The target was a pyridoxamine 5'-phosphate oxidase family protein from Actinomycetota.

Target sequence: MIDADMRLIVEAAKLTFVATVRPDGSPSLSPKASARVYDDEHIAFMNIASPGTIENLTADPRIEMNTVDIFRRRGYRFTGTAAIHDRESPVYQWLHSWLLDLNGPGYPAHEAVLVHVDRVQPIMSPAYAFGGGDETALVAEWSKKYQAGQSEMEKM

Starting nanobody, numbered sequentially along the chain: QVQLVESGGGVVQPGRSLRLSCAASGFTVNSYLMGWYRQAPGKQRELVASISSRGGLINYADSVKGRFTISRDNSKNTMYLQMNSLKPEDTAVYYCARYDLVSPYSARAYSYWGQGTQVTVSS

The predicted pose of the binder on its target:
Amino acid sequence: MIDADMRLIVEAAKLTFVATVRPDGSPSLSPKASARVYDDEHIAFMNIASPGTIENLTADPRIEMNTVDIFRRRGYRFTGTAAIHDRESPVYQWLHSWLLDLNGPGYPAHEAVLVHVDRVQPIMSPAYAFGGGDETALVAEWSKKYQAGQSEMEKM
Amino acid sequence: QVQLVESGGGVVQPGRSLRLSCAASGFTVNSYLMGWYRQAPGKQRELVASISSRGGLINYADSVKGRFTISRDNSKNTMYLQMNSLKPEDTAVYYCARYDLVSPYSARAYSYWGQGTQVTVSS
Repeated sequence: MIDADMRLIVEAAKLTFVATVRPDGSPSLSPKASARVYDDEHIAFMNIASPGTIENLTADPRIEMNTVDIFRRRGYRFTGTAAIHDRESPVYQWLHSWLLDLNGPGYPAHEAVLVHVDRVQPIMSPAYAFGGGDETALVAEWSKKYQAGQSEMEKM
Repeated sequence: QVQLVESGGGVVQPGRSLRLSCAASGFTVNSYLMGWYRQAPGKQRELVASISSRGGLINYADSVKGRFTISRDNSKNTMYLQMNSLKPEDTAVYYCARYDLVSPYSARAYSYWGQGTQVTVSS
């Protein structure tokens, strides 16, 4: 189900937005910087400081995740069901080891959330359908736009 | 019914090797996330090595990388831990476990454990 391009996008995007259902039925949306492909059917993320996400998933395990590469202007919507993994789980320890390598010792990590992916839908910029753009051109264009914004901040 | 039985433990000198076996029944070893854990007296149980369903992802604790190898033989429905260059610090009871990704009774993942096999590394 999760192919090489989906792995590329999850890694390159750096940020995945997860949607969960609150007890009152309203939507909850939370960004996760720790999303990582576990295998060809699963994506994991760590609960660092979002106890509400865990509470929502405990009551209703339905979850949807958007991962978009801002340079490639495309990504994926992953729909599935979540399971919560404690500190003894190999899923938790695999993800925690990676986070400690990135962020140093003492980085908070309460539970791992493992998502079994039931459905994947592509997310595409209209430029792919209507603008005649190819991916290389979009990456070049958006790289310049984001670098220009960074150059403005550095001038200040 | 799910059953896991460890074997292959023993007393060995530092630098020697042992191979642990985890014979499984009631499920197919290549269909589940499985791992080896160890617990020394007075310490918390720790993950030593894990292998994902179908073998695509293998992980090791830093303390055993390069010395231990997890594997499985699907024809024998058995998981193995090859432990080379054993150190006194490896002395522990070793457990194999199957980790269910989803539980029908709660959102929290469930695990099944064997009874353990003792490994003692001493001069």

All structures and binding effects here were computed, not measured, and may be mistaken.

Predicted affinity for the first variant, p.Ser52Thr in CDR2, went down sharply against the starting design, which remained the reference (the best design so far). Ser52 had only grazed the target's Tyr38, and the variant had no reliable bound pose. Threonine's extra methyl may have been hard to accommodate, but so faint a contact did not explain the drop.

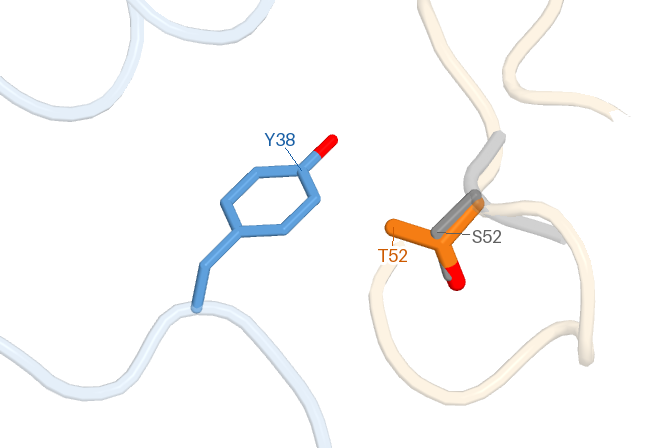
The p.Ser52Thr variant laid onto the earlier pose near target Tyr38, with the old side chain gray, the new one orange and the target blue. Here and below, any dashes link polar atoms that lie close in one sampled model; the text counts only contacts that most of the models share.

On the next prediction, p.Leu33Gln with p.Asn59Met made binding much weaker. In the reference, Leu33 of CDR1 rested against target Pro90, while the binder's Asn59 brushed target Trp94. The variant could not be placed with confidence. A polar amide would plausibly suit the proline ring less than leucine did, though either mutation could have been responsible.

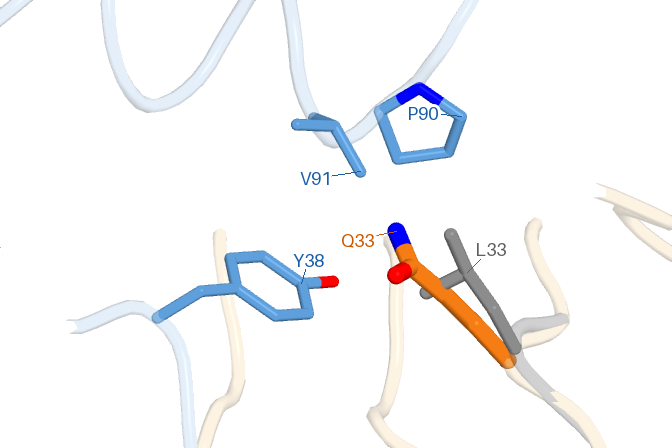
The p.Leu33Gln mutation laid onto the earlier pose, with target Tyr38, Pro90 and Val91.

Relative to the reference, p.Tyr99Trp with p.Ser111Lys, both in CDR3, was predicted to bind better. Tyr99 had lain against Ser89 and Pro90 in a target loop, and the larger indole covered Glu88 as well. Ser111 had lacked a steady partner, whereas the long, positively charged lysine formed salt bridges with target Asp86 and Glu88. Both mutations added contacts, and the pair became the new reference.

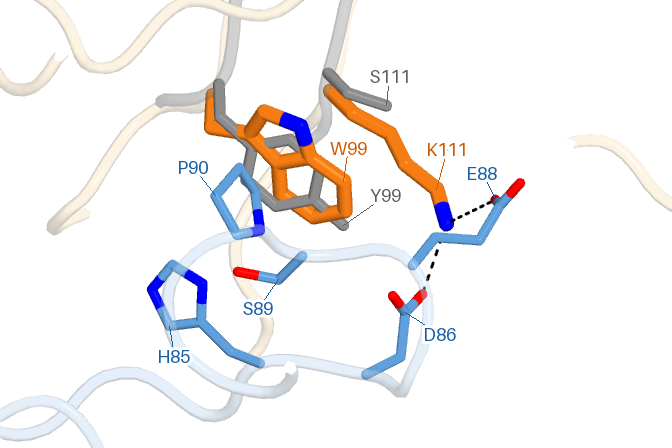
The p.Tyr99Trp and p.Ser111Lys mutations beside target Asp86, Glu88, Ser89 and Pro90.

Per the model, p.Leu57Tyr with p.Lys111Asn probably lowered affinity a great deal. Leu57 of CDR2 had nestled against target Tyr38 and Trp94, and Lys111 had paired with the acidic loop. No trustworthy pose emerged for the variant. A short, neutral asparagine cannot form salt bridges, and tyrosine may have crowded the aromatic patch, but these effects were not separated.

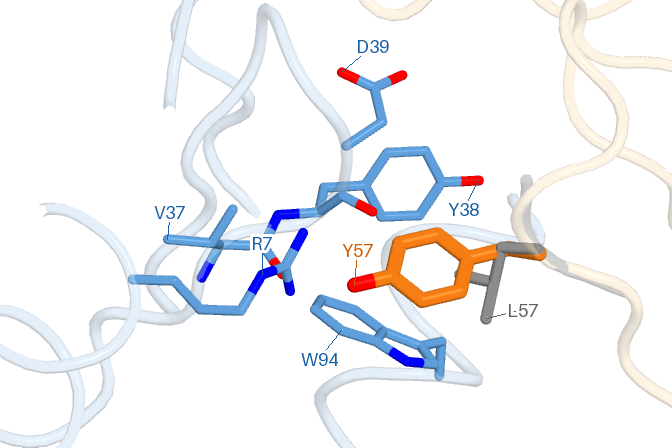
The p.Leu57Tyr mutation laid onto the earlier pose, near target Tyr38, Asp39 and Trp94.

Predicted affinity for the variant carrying p.Pro104Arg and p.Lys111Arg went up. Binder position 104 made no lasting target contact before or after, and Arg111 bridged the same target Asp86 and Glu88 as lysine had. The broad guanidinium group may have spanned the carboxylates better, or losing proline may have relaxed CDR3; the contacts did not decide it. Both mutations were carried forward.

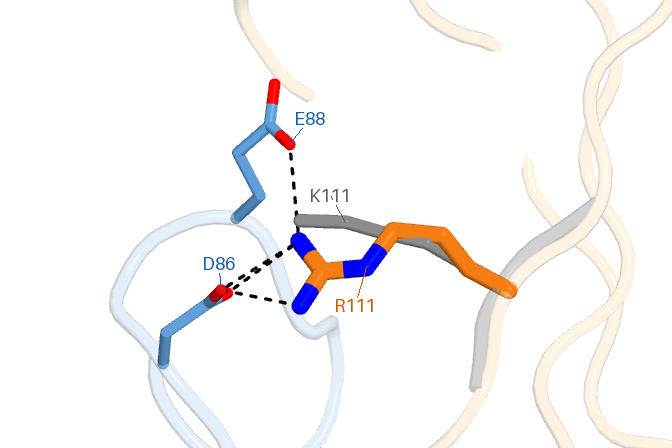
The p.Lys111Arg mutation with target Asp86 and Glu88.

As predicted in the next variant, p.Val102Arg with p.Arg111Tyr made binding far weaker. The binder's Val102 had leaned on target His116, while arginine instead met Pro61 and hydrogen-bonded to the target backbone at Leu57 and Ala82. Tyr111 touched and hydrogen-bonded to target Glu88, but the salt bridges were gone. The new hydrogen bonds apparently did not repay what was lost.

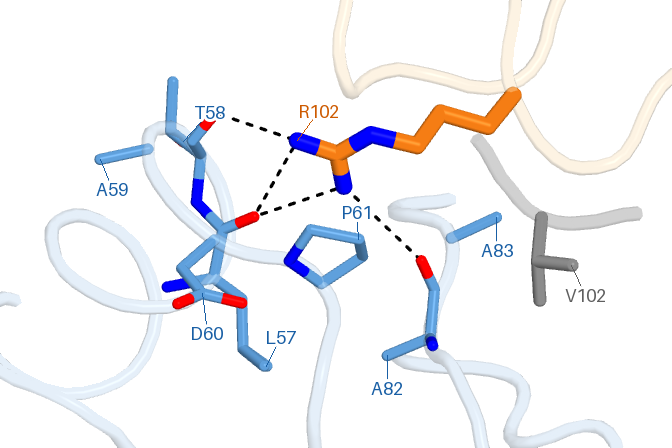
The p.Val102Arg mutation, with the old binder laid onto the new pose, near target Leu57, Pro61 and Ala82.

Compared with the reference, p.Leu33Val with p.Ala107Arg was predicted to bind worse. The shorter Val33 still reached target Pro90. Arg107 kept alanine's contact with target Thr58 and its backbone pairing with Ile84, adding contact with Pro61 and hydrogen bonds to the Thr58 and Ala59 backbone. However, the binder's Val102 came away from target His116. A shifted CDR3 or a looser fit on Pro90 could have outweighed the gains.

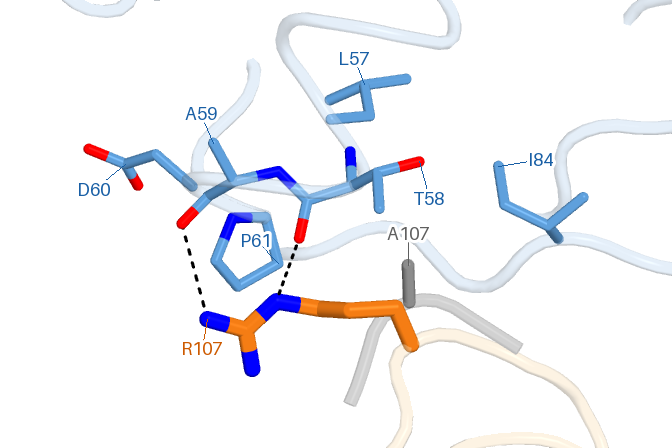
The p.Ala107Arg mutation among target Thr58, Ala59, Pro61 and Ile84.

According to the model, the lone reversion p.Trp99Tyr probably lowered affinity severely. Tyrosine still lay on target Ser89 and Pro90 and even hydrogen-bonded to the backbone of Glu88 and Ser89, but it lost tryptophan's packing against Glu88. This variant isolated binder position 99, and it suggested that broad ring coverage of the loop was worth more than added polar bonds.

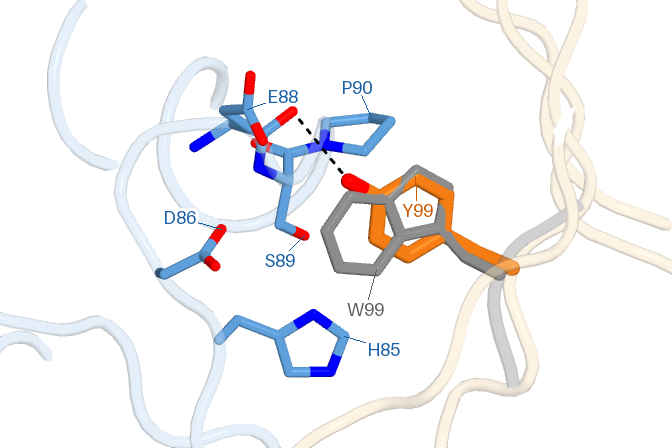
The p.Trp99Tyr mutation against target Glu88, Ser89 and Pro90.

For p.Trp99His with p.Leu101Ala, predicted affinity fell steeply. The smaller histidine reached target Ser89 and Pro90 but not Glu88. The binder's Leu101 had sat against target Leu114, whereas alanine merely skimmed Ala83. Elsewhere, Val102 lost target His116 and Arg108 gained a salt bridge to target Glu111. Shrinking both side chains likely removed more packing than that bridge could offset.

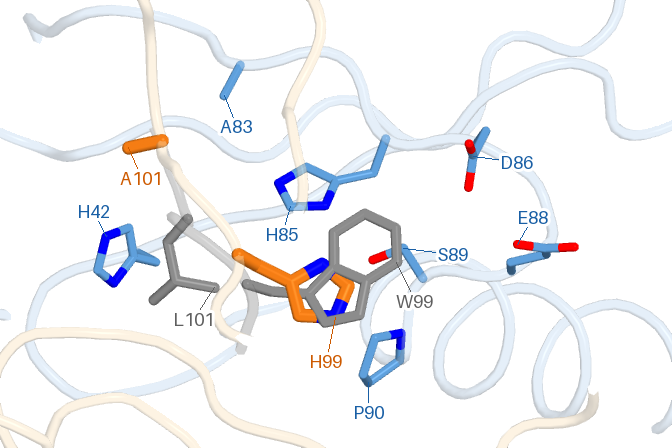
The p.Trp99His and p.Leu101Ala mutations with target His42, Ala83, Glu88, Ser89 and Pro90.

In the following prediction, p.Trp99Tyr with p.Ala109Gly made binding much weaker. The binder's Ala109 had paired backbone to backbone with target Ile84 and touched His85. The variant's pose was too uncertain to read. Glycine may have loosened that pairing, but tyrosine at 99 had already been very costly alone, so glycine's share was unknown.

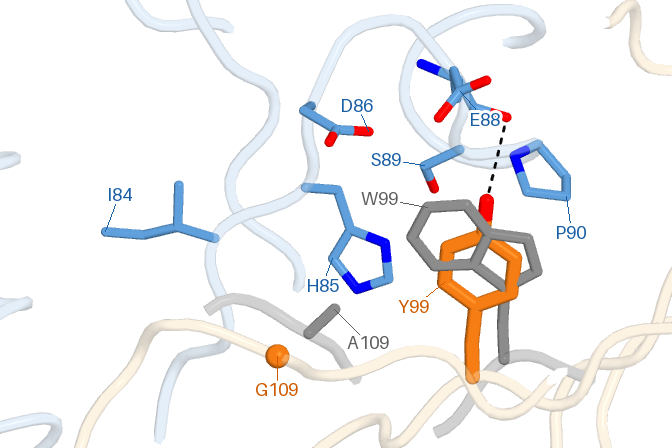
The p.Trp99Tyr and p.Ala109Gly mutations near target Ile84, His85, Glu88 and Pro90.

Relative to the reference, p.Tyr110Leu was predicted to bind better. Neither residue at this CDR3 position held a steady contact with the target. The gains appeared nearby, where the binder's Leu101 picked up target Tyr38 and its Val102 picked up target Thr81. The effect therefore seemed indirect, perhaps letting CDR3 settle closer to the target's strands. This variant became the reference.

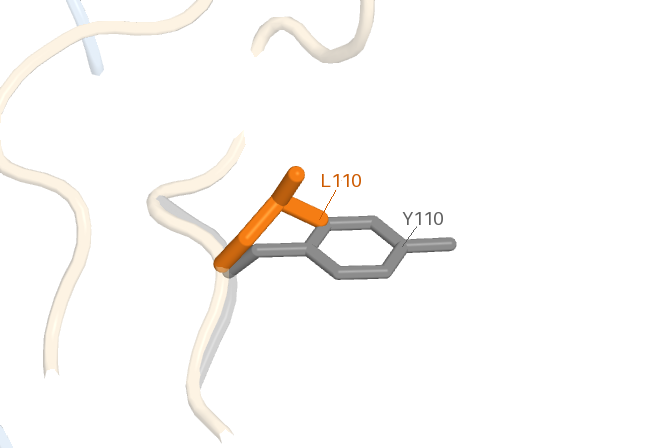
The p.Tyr110Leu mutation, with no target residue close enough to draw.

Per the model, p.Leu101Ile probably reduced affinity. Leucine had contacted target Tyr38 and Leu114, with a backbone hydrogen bond to His85. Isoleucine kept only Leu114 of these and added His42. The binder's Ser52 gained target Tyr38, but its Val102 lost target Thr81, Ala83 and Leu114. Since both residues are equally large and nonpolar, branching next to the backbone was the likely problem.

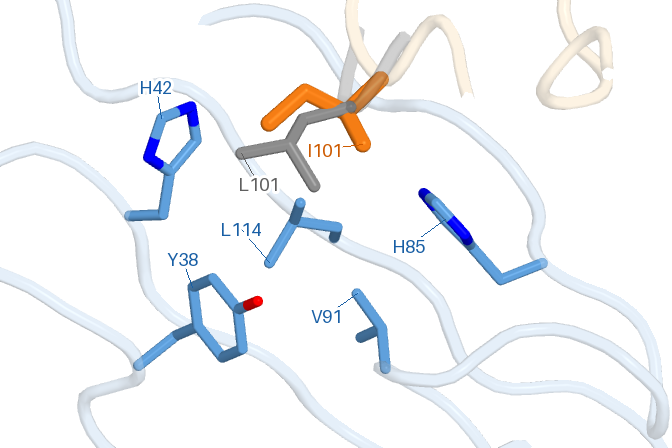
The p.Leu101Ile mutation among target Tyr38, His42, His85 and Leu114.

Predicted affinity for the p.Leu33Glu and p.Trp99Tyr variant went far down. Glu33 stayed on target Pro90 and added packing and a hydrogen bond with Tyr38, while Tyr99 again traded packing on target Glu88 for a bond to its backbone. The binder's Leu101 lost target Tyr38, and its Trp113 lost target Glu88. A carboxylate may have been unwelcome on that largely nonpolar patch, but the reversion alone could have explained the result.

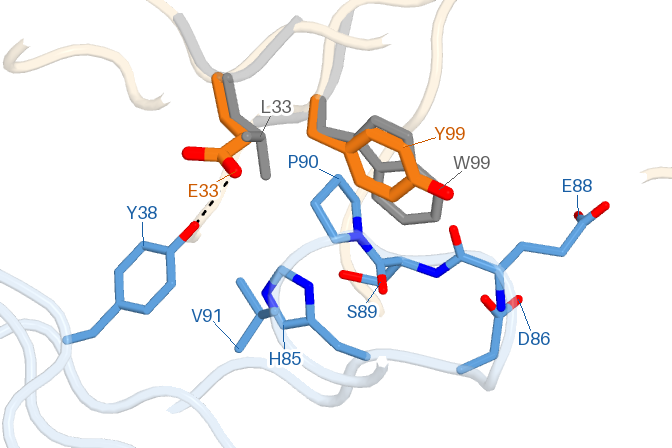
The p.Trp99Tyr and p.Leu33Glu mutations with target Tyr38, Glu88, Ser89 and Pro90.

As modelled, p.Arg108Ile with p.Arg111Pro made binding weaker. Ile108 rested on target Ile84 as arginine had, but Pro111 gave up the salt bridges and found no stable partner. The binder's Leu101 and Val102 also lost target Tyr38 and Leu114, respectively. The missing charge pairing was the simplest explanation, although neither mutation was tested alone.

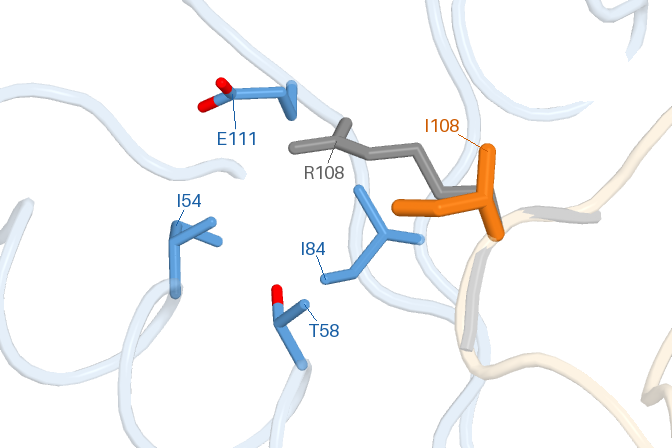
The p.Arg108Ile mutation near target Ile54, Thr58, Ile84 and Glu111.

Against the reference, p.Ser50Asn with p.Leu101Val was predicted to bind far worse. The small Ser50 of CDR2 had sat against target Pro90, and Leu101 had spanned target Tyr38 and Leu114. The variant gave no dependable pose. Valine shares isoleucine's early branching and is shorter, while asparagine may have crowded the proline, so either could have hurt.

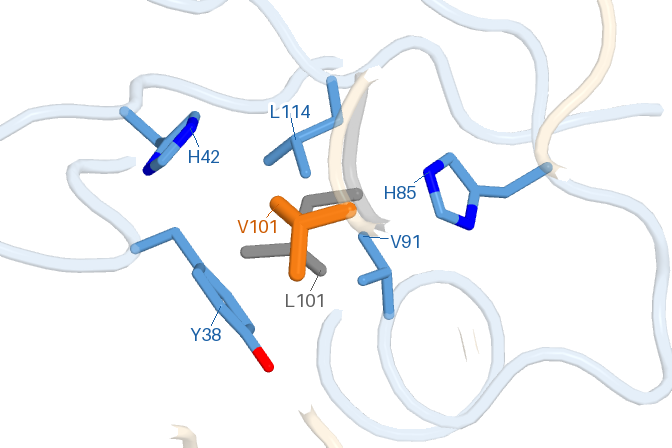
The p.Leu101Val mutation with target Tyr38, His42, His85 and Leu114.

By the model's account, p.Asn59Phe probably left affinity about the same. The binder's Asn59 had only brushed target Trp94, and phenylalanine lay against neighbouring Gln93 instead. That contact with the target's helix brought no clear benefit, so the reference was kept.

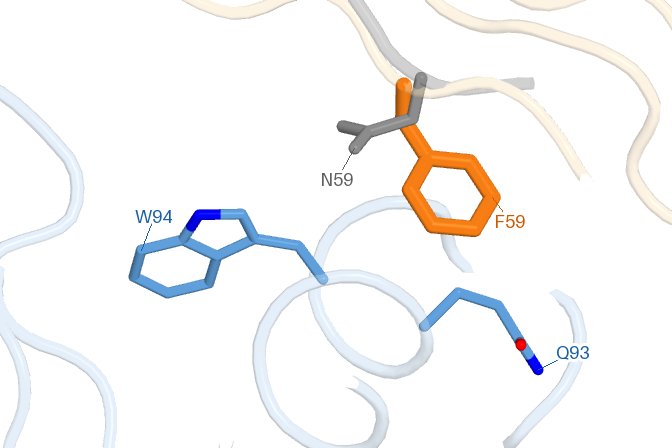
The p.Asn59Phe mutation beside target Gln93 and Trp94.

The best design overall carried p.Tyr99Trp, p.Pro104Arg, p.Tyr110Leu and p.Ser111Arg, and it was predicted to bind far better than the start, with a confidently modelled interface.

Final sequence: QVQLVESGGGVVQPGRSLRLSCAASGFTVNSYLMGWYRQAPGKQRELVASISSRGGLINYADSVKGRFTISRDNSKNTMYLQMNSLKPEDTAVYYCARWDLVSRYSARALRYWGQGTQVTVSS

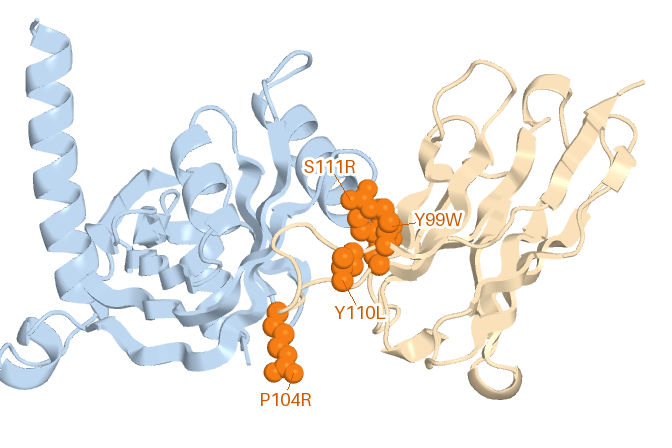
The whole final complex, with the target pale blue, the binder pale orange and the side chains that differ from the start as orange spheres.

The predictions favored a binder that gripped the target's Asp86 to Pro90 loop with both shape and charge. That meant a broad tryptophan at binder position 99 and a long cation at 111, with arginine retained alongside Arg104. The binder's Tyr37, Arg45 and Trp113 also engaged target Glu88, while its Leu33, Leu47 and small Ser50 surrounded target Pro90.

Along the target's strands, they favored leucine at binder position 101, a compact valine at 102, and alanines at 107 and 109 pairing with the backbone of target Ile84. The binder's Leu57 covered target Tyr38 and Trp94, and its Leu110 seemed to help indirectly.

The clearest things to avoid, each predicted to hurt on its own, were tyrosine at binder position 99, isoleucine at 101 and threonine at 52. Removing the charge at 111 or replacing Leu33 also fared poorly, though only in paired mutations. Extra hydrogen bonds did not rescue variants that gave up packing or salt bridges.